# Mutating a minibinder against a NIPSNAP domain-containing protein

The target is a NIPSNAP domain-containing protein from Mycobacteriales.

Target sequence: MAEPTLYITDRVVLRPGSARAFVEAYLSAYAPQARDRGLTLERILVSPPAWIEGETNTVTATWTVSGPAGWWAAAVAARHDPAPAQWWASMAPMIVERTRSTGSRFEDVEGLCDV

Starting binder: SLFEHIKRDLEFPKEETAEQAATTSLFALQLIKAEIEKLGMAEEHMQALKAINKKFLKTPLEYAAIKRVQQEIIDLLKVLIKAEN

Computed backbone of the complex, before any changes:
């Protein structure tokens, strides 16, 4: 049976004028680290989709990983590597708030919670 | 062993939300299930795991409540670690 795809989403609200620089740093510095942990970048969305001076943007970056084992391996790798936490700390001046969530496709939920 | 690795990670001090702790617990349960099956361990262990999972699915998404269920997972892991040796 194929392992269900899990989706890890970073939702980041950036201070006015900061989102472009944030996304550029995310792609150049953070994304390679995340890929090394076994994550695949699915998409990055910017809302609103315009660089309006003086306005915030929300950046939503979604990554995939294969099944609970893949998720666990990525989480452990991140916890034992100081670089991701250091990178996020370095970006804090640009960030109003951020959250991280994990989800699955609707049709995979039953199997994921059936132990 | 995998059980030891899961247990150490659950015990590792971390800043987390209730949702993050619940996600970790959900996937720990899945990984433990797979390892019990892989090792062909006694049915009683699977039944204990299933009981914890049933309780987990009824647990409010509140940090202290989730951590109490997570402690039950840790306690089961202690039993599993002894049983696999």
């Amino acid at each position: 049976m194929a392992e269900p795809t899990l989706y890890i989403t970073d939702r980041v609200v950036l201070r006015p004028g900061s989102a472009r620089a944030f996304v550029e740093a995310y792609l150049s510095a953070y994304a390679p680290q995340a890929r090394d942990r076994g994550l695949t970048l699915e998409r990055i969305l910017v809302s609103p989709p315009a660089w309006i001076e003086g306005e915030t943007n929300t950046v939503t970056a979604t990554w995939t990983v294969s099944g609970p084992a893949g998720w666990w391996a990525a989480a452990v790798a991140a916890r034992h590597d100081p670089a991701p936490a250091q990178w996020w700390a370095s970006m804090a001046p640009m960030i109003v708030e951020r959250t991280r969530s994990t989800g699955s496709r609707f049709e995979d939920v039953e199997g994921l919670c059936d132990v | 062993s995998l059980f030891e690795h899961i247990k150490r990670d659950l015990e590792f001090p971390k800043e987390e939300t209730a949702e993050q702790a619940a996600t970790t617990s959900l996937f720990a349960l899945q990984l433990i299930k797979a390892e019990i099956e892989k090792l062909g361990m006694a049915e009683e262990h699977m039944q204990a795991l299933k009981a914890i999972n049933k309780k987990f699915l009824k647990t409010p998404l509140e940090y202290a409540a989730i951590k109490r269920v997570q402690q039950e997972i840790i306690d089961l892991l202690k039993v599993l670690i002894k049983a696999e040796n």

Every structure and binding outcome here is computed rather than measured.

## F to Y at position 27

The bottom line on F to Y at position 27 is far poorer predicted binding. F27, in the binder's second helix, nestles against the target's L6, P68, W71 and T102. Tyrosine loses the T102 contact, and its added hydroxyl is probably costly to bury in this largely nonpolar patch. The starting design remains the parent, the best design so far.

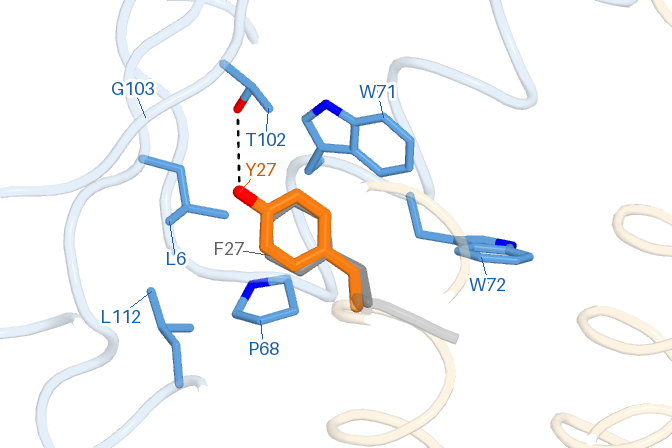
F to Y at position 27, with the old side chain gray, the new one orange and target residues, including L6, P68, W71 and T102, blue. Here and below, any dashes link polar atoms that lie close in one sampled model; the description keeps to bonds found in a majority of the models.

## I to V at position 6

In the mutant with I to V at position 6, the predicted interaction is preserved. Both side chains reach from the first helix to the target's W72, so isoleucine's extra carbon seems dispensable. The parent keeps I6.

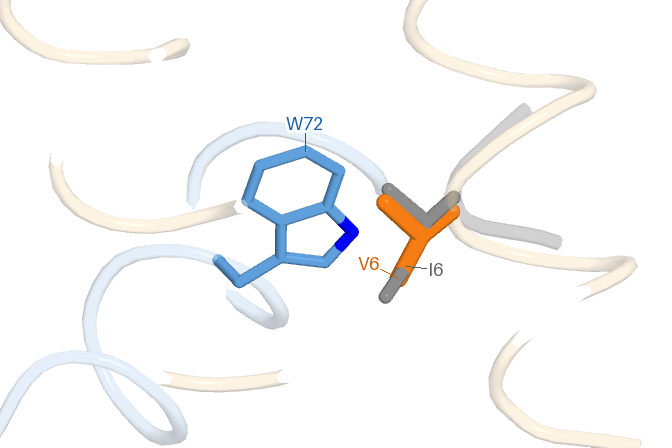
I to V at position 6, beside the target's W72.

## A to S at position 42

My prediction is that A to S at position 42 leaves binding essentially unchanged. Neither residue makes lasting contact with the target from this binder loop, which may be why the swap matters so little. It is not carried forward.

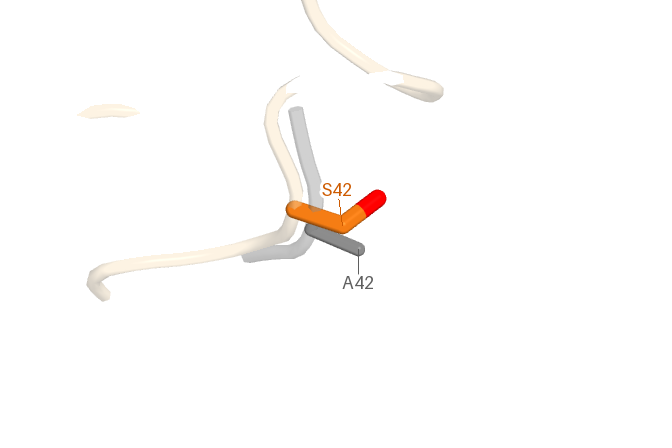
A to S at position 42, with no target residue close enough to draw.

## L to Y at position 57

According to the structural model, L to Y at position 57 decreases binding. Like leucine, tyrosine rests against the target's C113 from the third helix, but the binder's L26 loses its own contact there. The larger, polar-tipped ring may disturb the local packing. L57 stays.

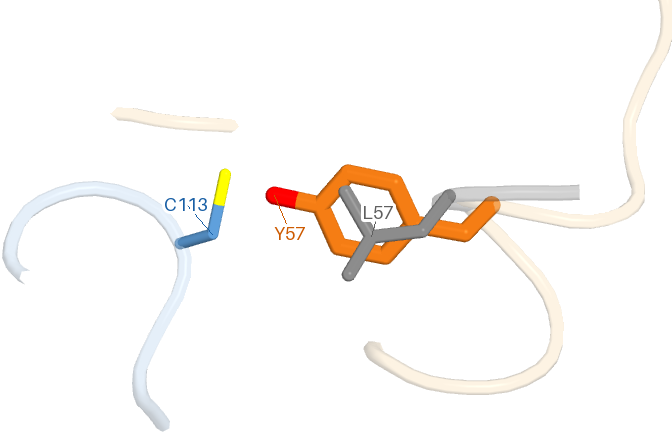
L to Y at position 57, beside the target's C113.

## L to D at position 29

With L to D at position 29 in place, predicted binding is far weaker than the parent's. L29, in the second helix, only grazes the target's V115. The mutant cannot be placed reliably on the target, so its contacts are unknown. Aspartate is charged and a poor helix former, and may unsettle the binder itself. The mutation is dropped.

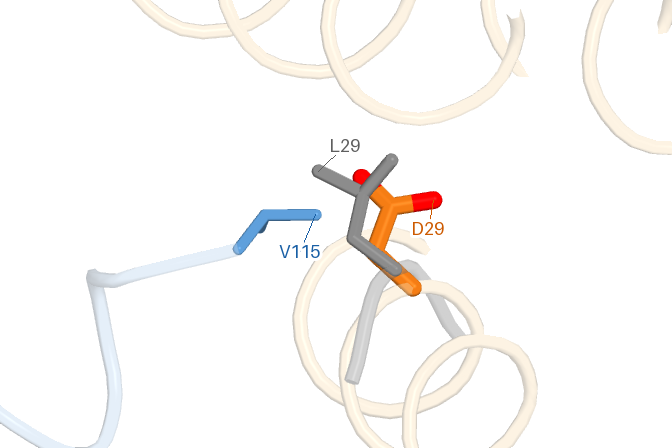
L to D at position 29, with the target's V115.

## Q to M at position 30

The upshot of Q to M at position 30 is poorer predicted binding. Q30, in the second helix, touches the target's P68 and L112 and hydrogen-bonds to the L112 backbone. Methionine keeps the packing and reaches the target's V115 too, but loses that bond. The binder's K50 also loses its hydrogen bond to the V115 backbone. Extra nonpolar contact apparently cannot compensate, and Q30 stays.

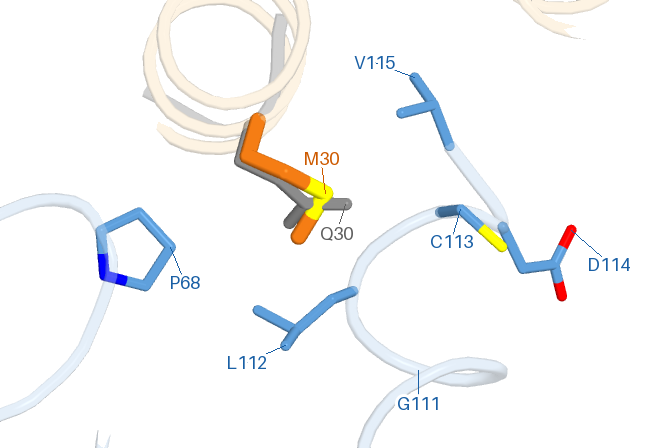
Q to M at position 30, among target residues including P68, L112 and V115.

## L to V at position 31

In the mutant with L to V at position 31, the modelled interaction is weakened. Both residues touch the target's P68, A69 and W72, so these contacts alone don't explain it. Valine, shorter and branched near the backbone, may fit less snugly or suit the second helix less well. The parent keeps L31.

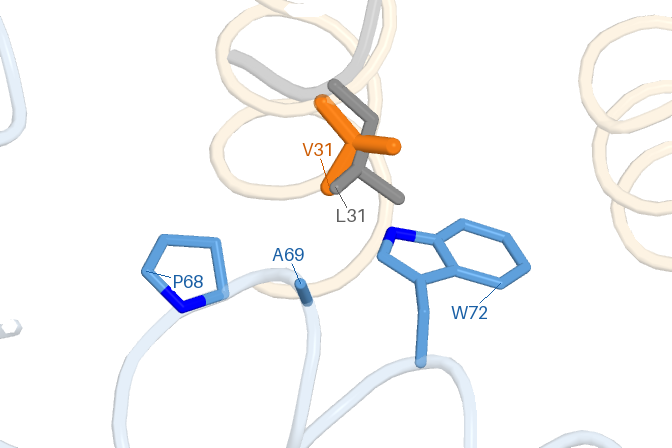
L to V at position 31, with the target's P68, A69 and W72.

## L to F at position 29

I expect L to F at position 29 to strengthen binding. Where leucine only brushes the target's V115, phenylalanine settles against it, although the binder's L57 eases away from the target's C113. The larger hydrophobic side chain plausibly closes a gap, which also fits aspartate's poor showing here. This mutant becomes the parent.

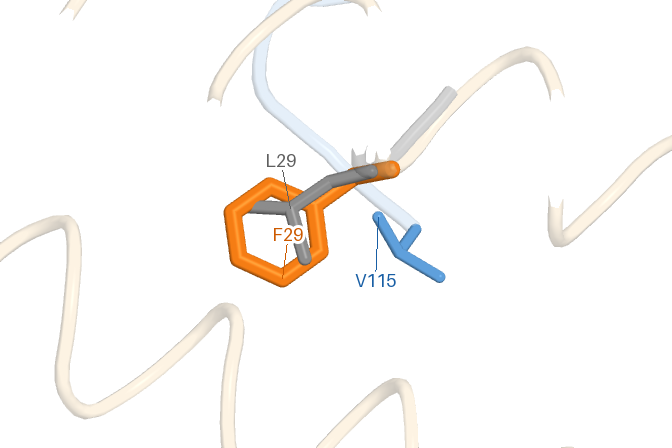
L to F at position 29, beside the target's V115.

## L to P at position 26

The model indicates that L to P at position 26 decreases binding. L26 leans on the target's C113, whereas proline gives that up and only skims the target's L112. Proline also lacks the backbone NH that helical hydrogen bonding needs, so it may distort the second helix. L26 stays.

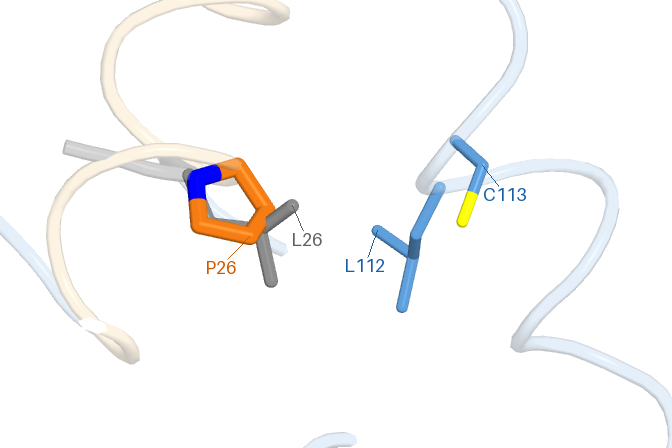
L to P at position 26, with the target's L112 and C113.

## L to F at position 57

With L to F at position 57, predicted binding is about the same as the parent's. Phenylalanine firms up leucine's now faint contact with the target's C113, to no clear benefit. Tyrosine's earlier penalty may therefore come from its hydroxyl, though that mutant has a different parent. L57 is retained.

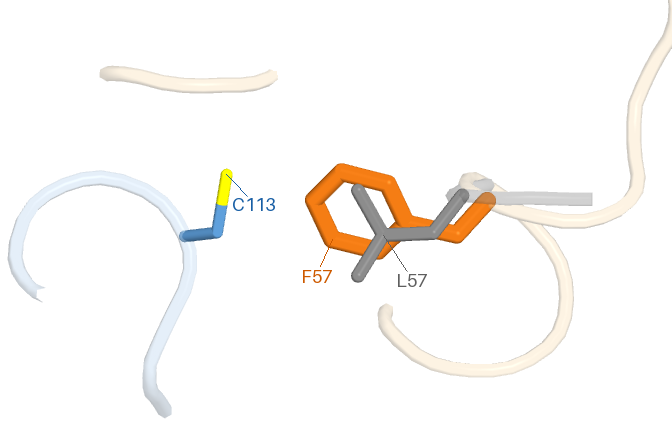
L to F at position 57, beside the target's C113.

## I to V at position 6, alongside F29

The bottom line on I to V at position 6 in the F29 parent is that predicted binding is unaffected. Valine again keeps isoleucine's contact with the target's W72, suggesting that either branched hydrophobic residue will do. The parent is unchanged.

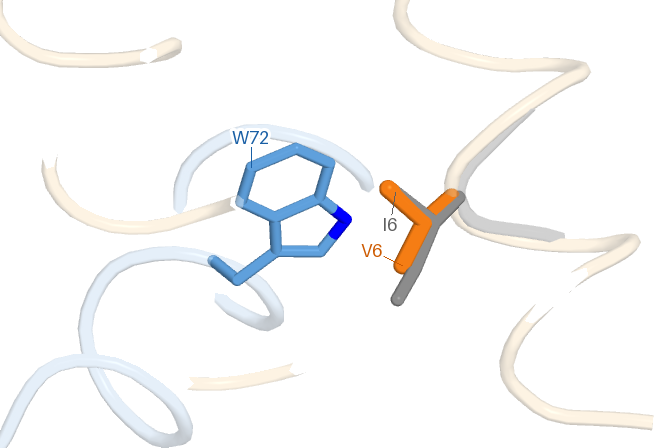
I to V at position 6, next to the target's W72.

## F to M at position 27

In the mutant with F to M at position 27, the computed interaction is strengthened. Methionine keeps contact with the target's L6, P68 and W71 and trades T102 for W72. The binder's Q20 also gains a hydrogen bond to the backbone of the target's R100. A flexible nonpolar chain may follow this surface better than either rigid ring. M27 joins F29 in the parent.

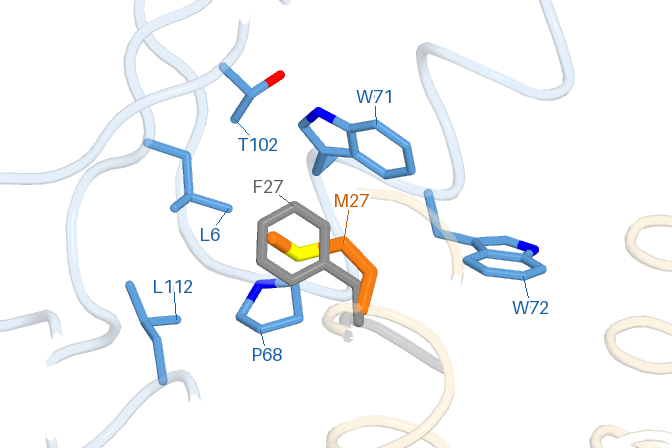
F to M at position 27, among target residues including L6, P68, W71 and W72.

## L to K at position 57

My expectation is that L to K at position 57 leaves binding much as it is. Leucine's glancing contact with the target's C113 gives way to a salt bridge with neighbouring D114, while the binder's K50 loses its hydrogen bond to the target's V115 backbone. Gain and loss may cancel, and L57 stays.

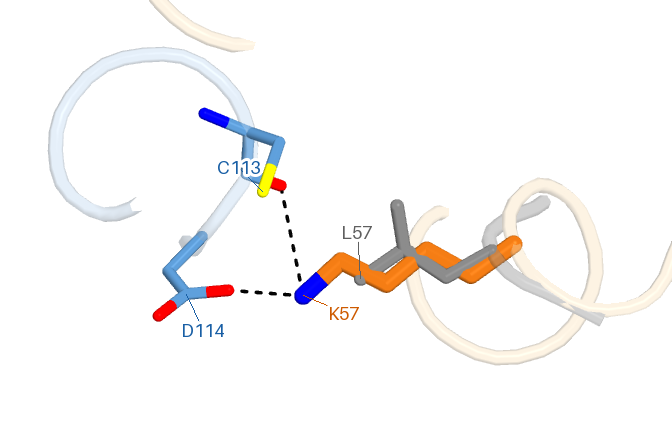
L to K at position 57, with the target's C113 and D114.

## F to E at position 12

According to the model, F to E at position 12 has little effect on binding. F12, in a binder loop, lies against the target's R79, while glutamate instead hydrogen-bonds to the adjacent H80. It looks like an even trade, and the parent keeps F12.

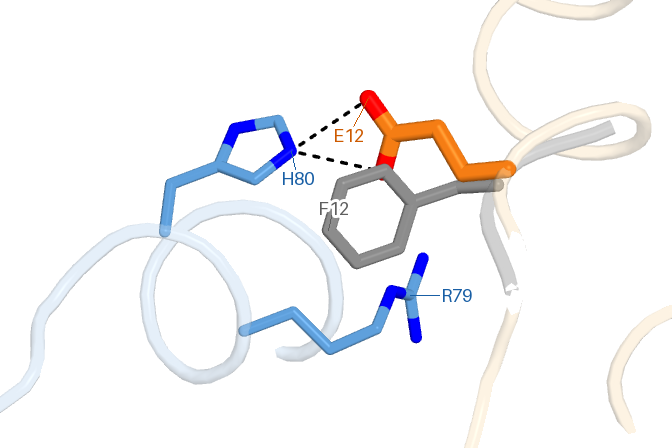
F to E at position 12, with the target's R79 and H80.

## M to Y at position 27

With M to Y at position 27 in place, predicted binding is far weaker than the parent's. Tyrosine touches the target's L6, P68 and W71 but loses W72. The binder's Q20 also loses its bond to the target's R100, and Q30 its packing against the target's L112. Since phenylalanine also does much better here, the hydroxyl is the likely culprit. M27 stays.

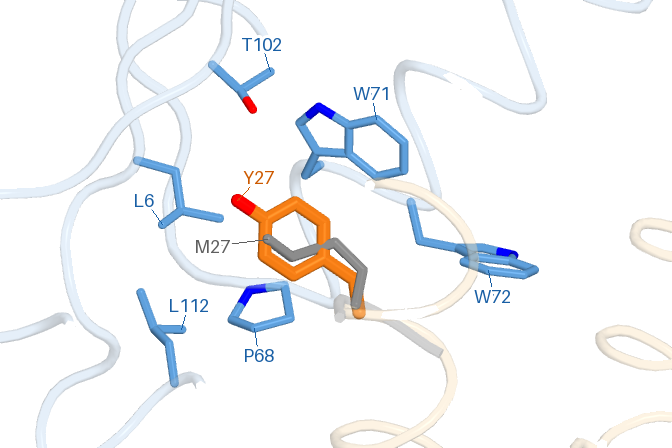
M to Y at position 27, among target residues including L6, P68, W71 and W72.

## D to E at position 9

The upshot of D to E at position 9 is improved predicted binding. D9, in the first helix, touches the target's W72 and forms a salt bridge with its R79. Glutamate keeps both, reaches the target's V76 and H80, and hydrogen-bonds to H80. The binder's H5 now meets W72 and V76 as well, hydrogen-bonding to W72.

The same charge on a longer arm seems to engage this target helix more fully, outweighing some lost packing at the binder's M27, Q30 and L31. E9 is carried forward.

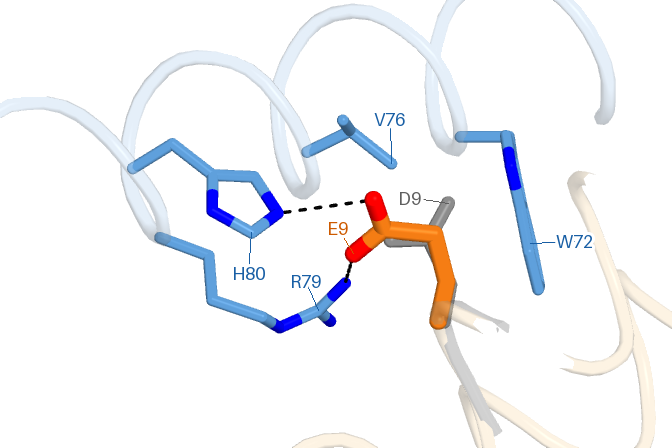
D to E at position 9, with the target's W72, V76, R79 and H80.

## K to A at position 14

I expect K to A at position 14 to leave binding about the same. K14, in a binder loop, lies against the target's R79, putting like charges close together. Alanine removes the charge but also most of the contact, which may offset any relief. K14 stays.

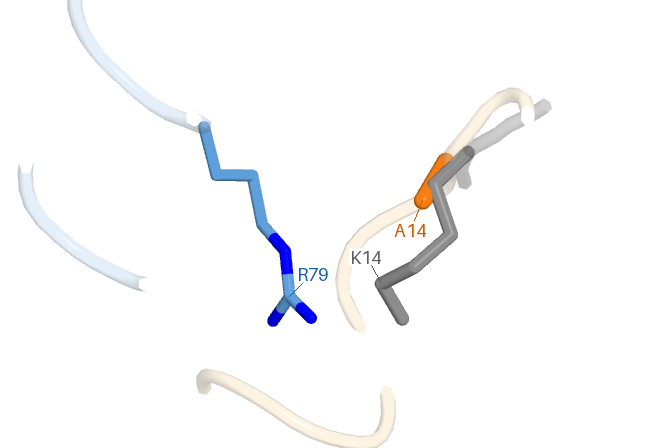
K to A at position 14, beside the target's R79.

## M to Y at position 46

In the structural model, M to Y at position 46 leaves binding largely unaffected. M46, in the third helix, hardly reaches the target's V115. Tyrosine presses against it and hydrogen-bonds to its backbone, but the binder's K50 loses its bond there. One donor seems to replace another, and the parent keeps M46.

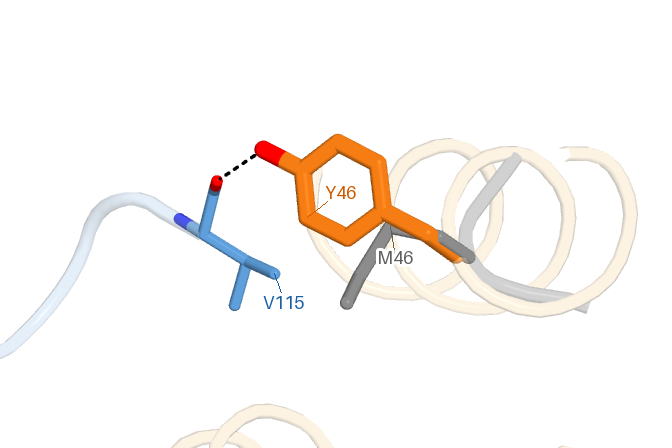
M to Y at position 46, beside the target's V115.

## The final design

The best design overall combines D to E at position 9, F to M at position 27 and L to F at position 29. It is predicted to bind far better than the start, with a confidently modelled interface.

Final binder: SLFEHIKRELEFPKEETAEQAATTSLMAFQLIKAEIEKLGMAEEHMQALKAINKKFLKTPLEYAAIKRVQQEIIDLLKVLIKAEN

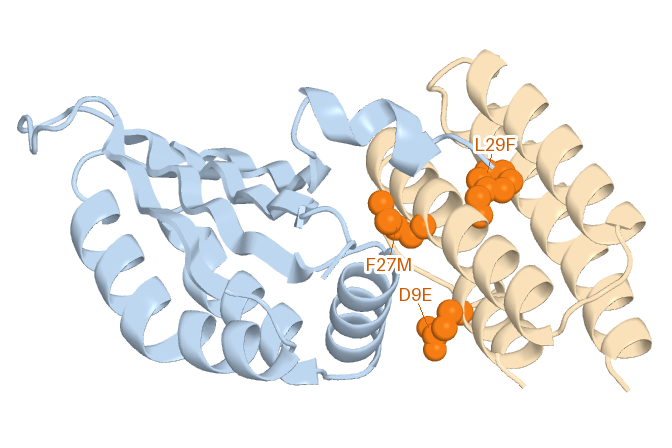
The final complex, with the target pale blue, the binder pale orange and side chains that differ from the start as orange spheres.

## What this target wants from a binder

The predictions favor a hydrophobic second helix laid across the target's P68, W71 and W72, with flexible methionine at binder position 27 and leucine at 31. Along the target's L112 to V115, they favor leucine at 26, a large nonpolar residue such as phenylalanine at 29, and glutamine at 30 to hydrogen-bond to the backbone. On the first helix, they favor glutamate at 9, long enough to engage both R79 and H80 of the target.

Binder positions 6, 12, 14, 42 and 46 tolerate the swaps tried, and 57 accepts phenylalanine or lysine, so a new contact alone does not ensure a predicted gain. The predictions weigh most heavily against tyrosine at 27 and aspartate at 29, and also against proline at 26, methionine at 30, valine at 31 and tyrosine at 57.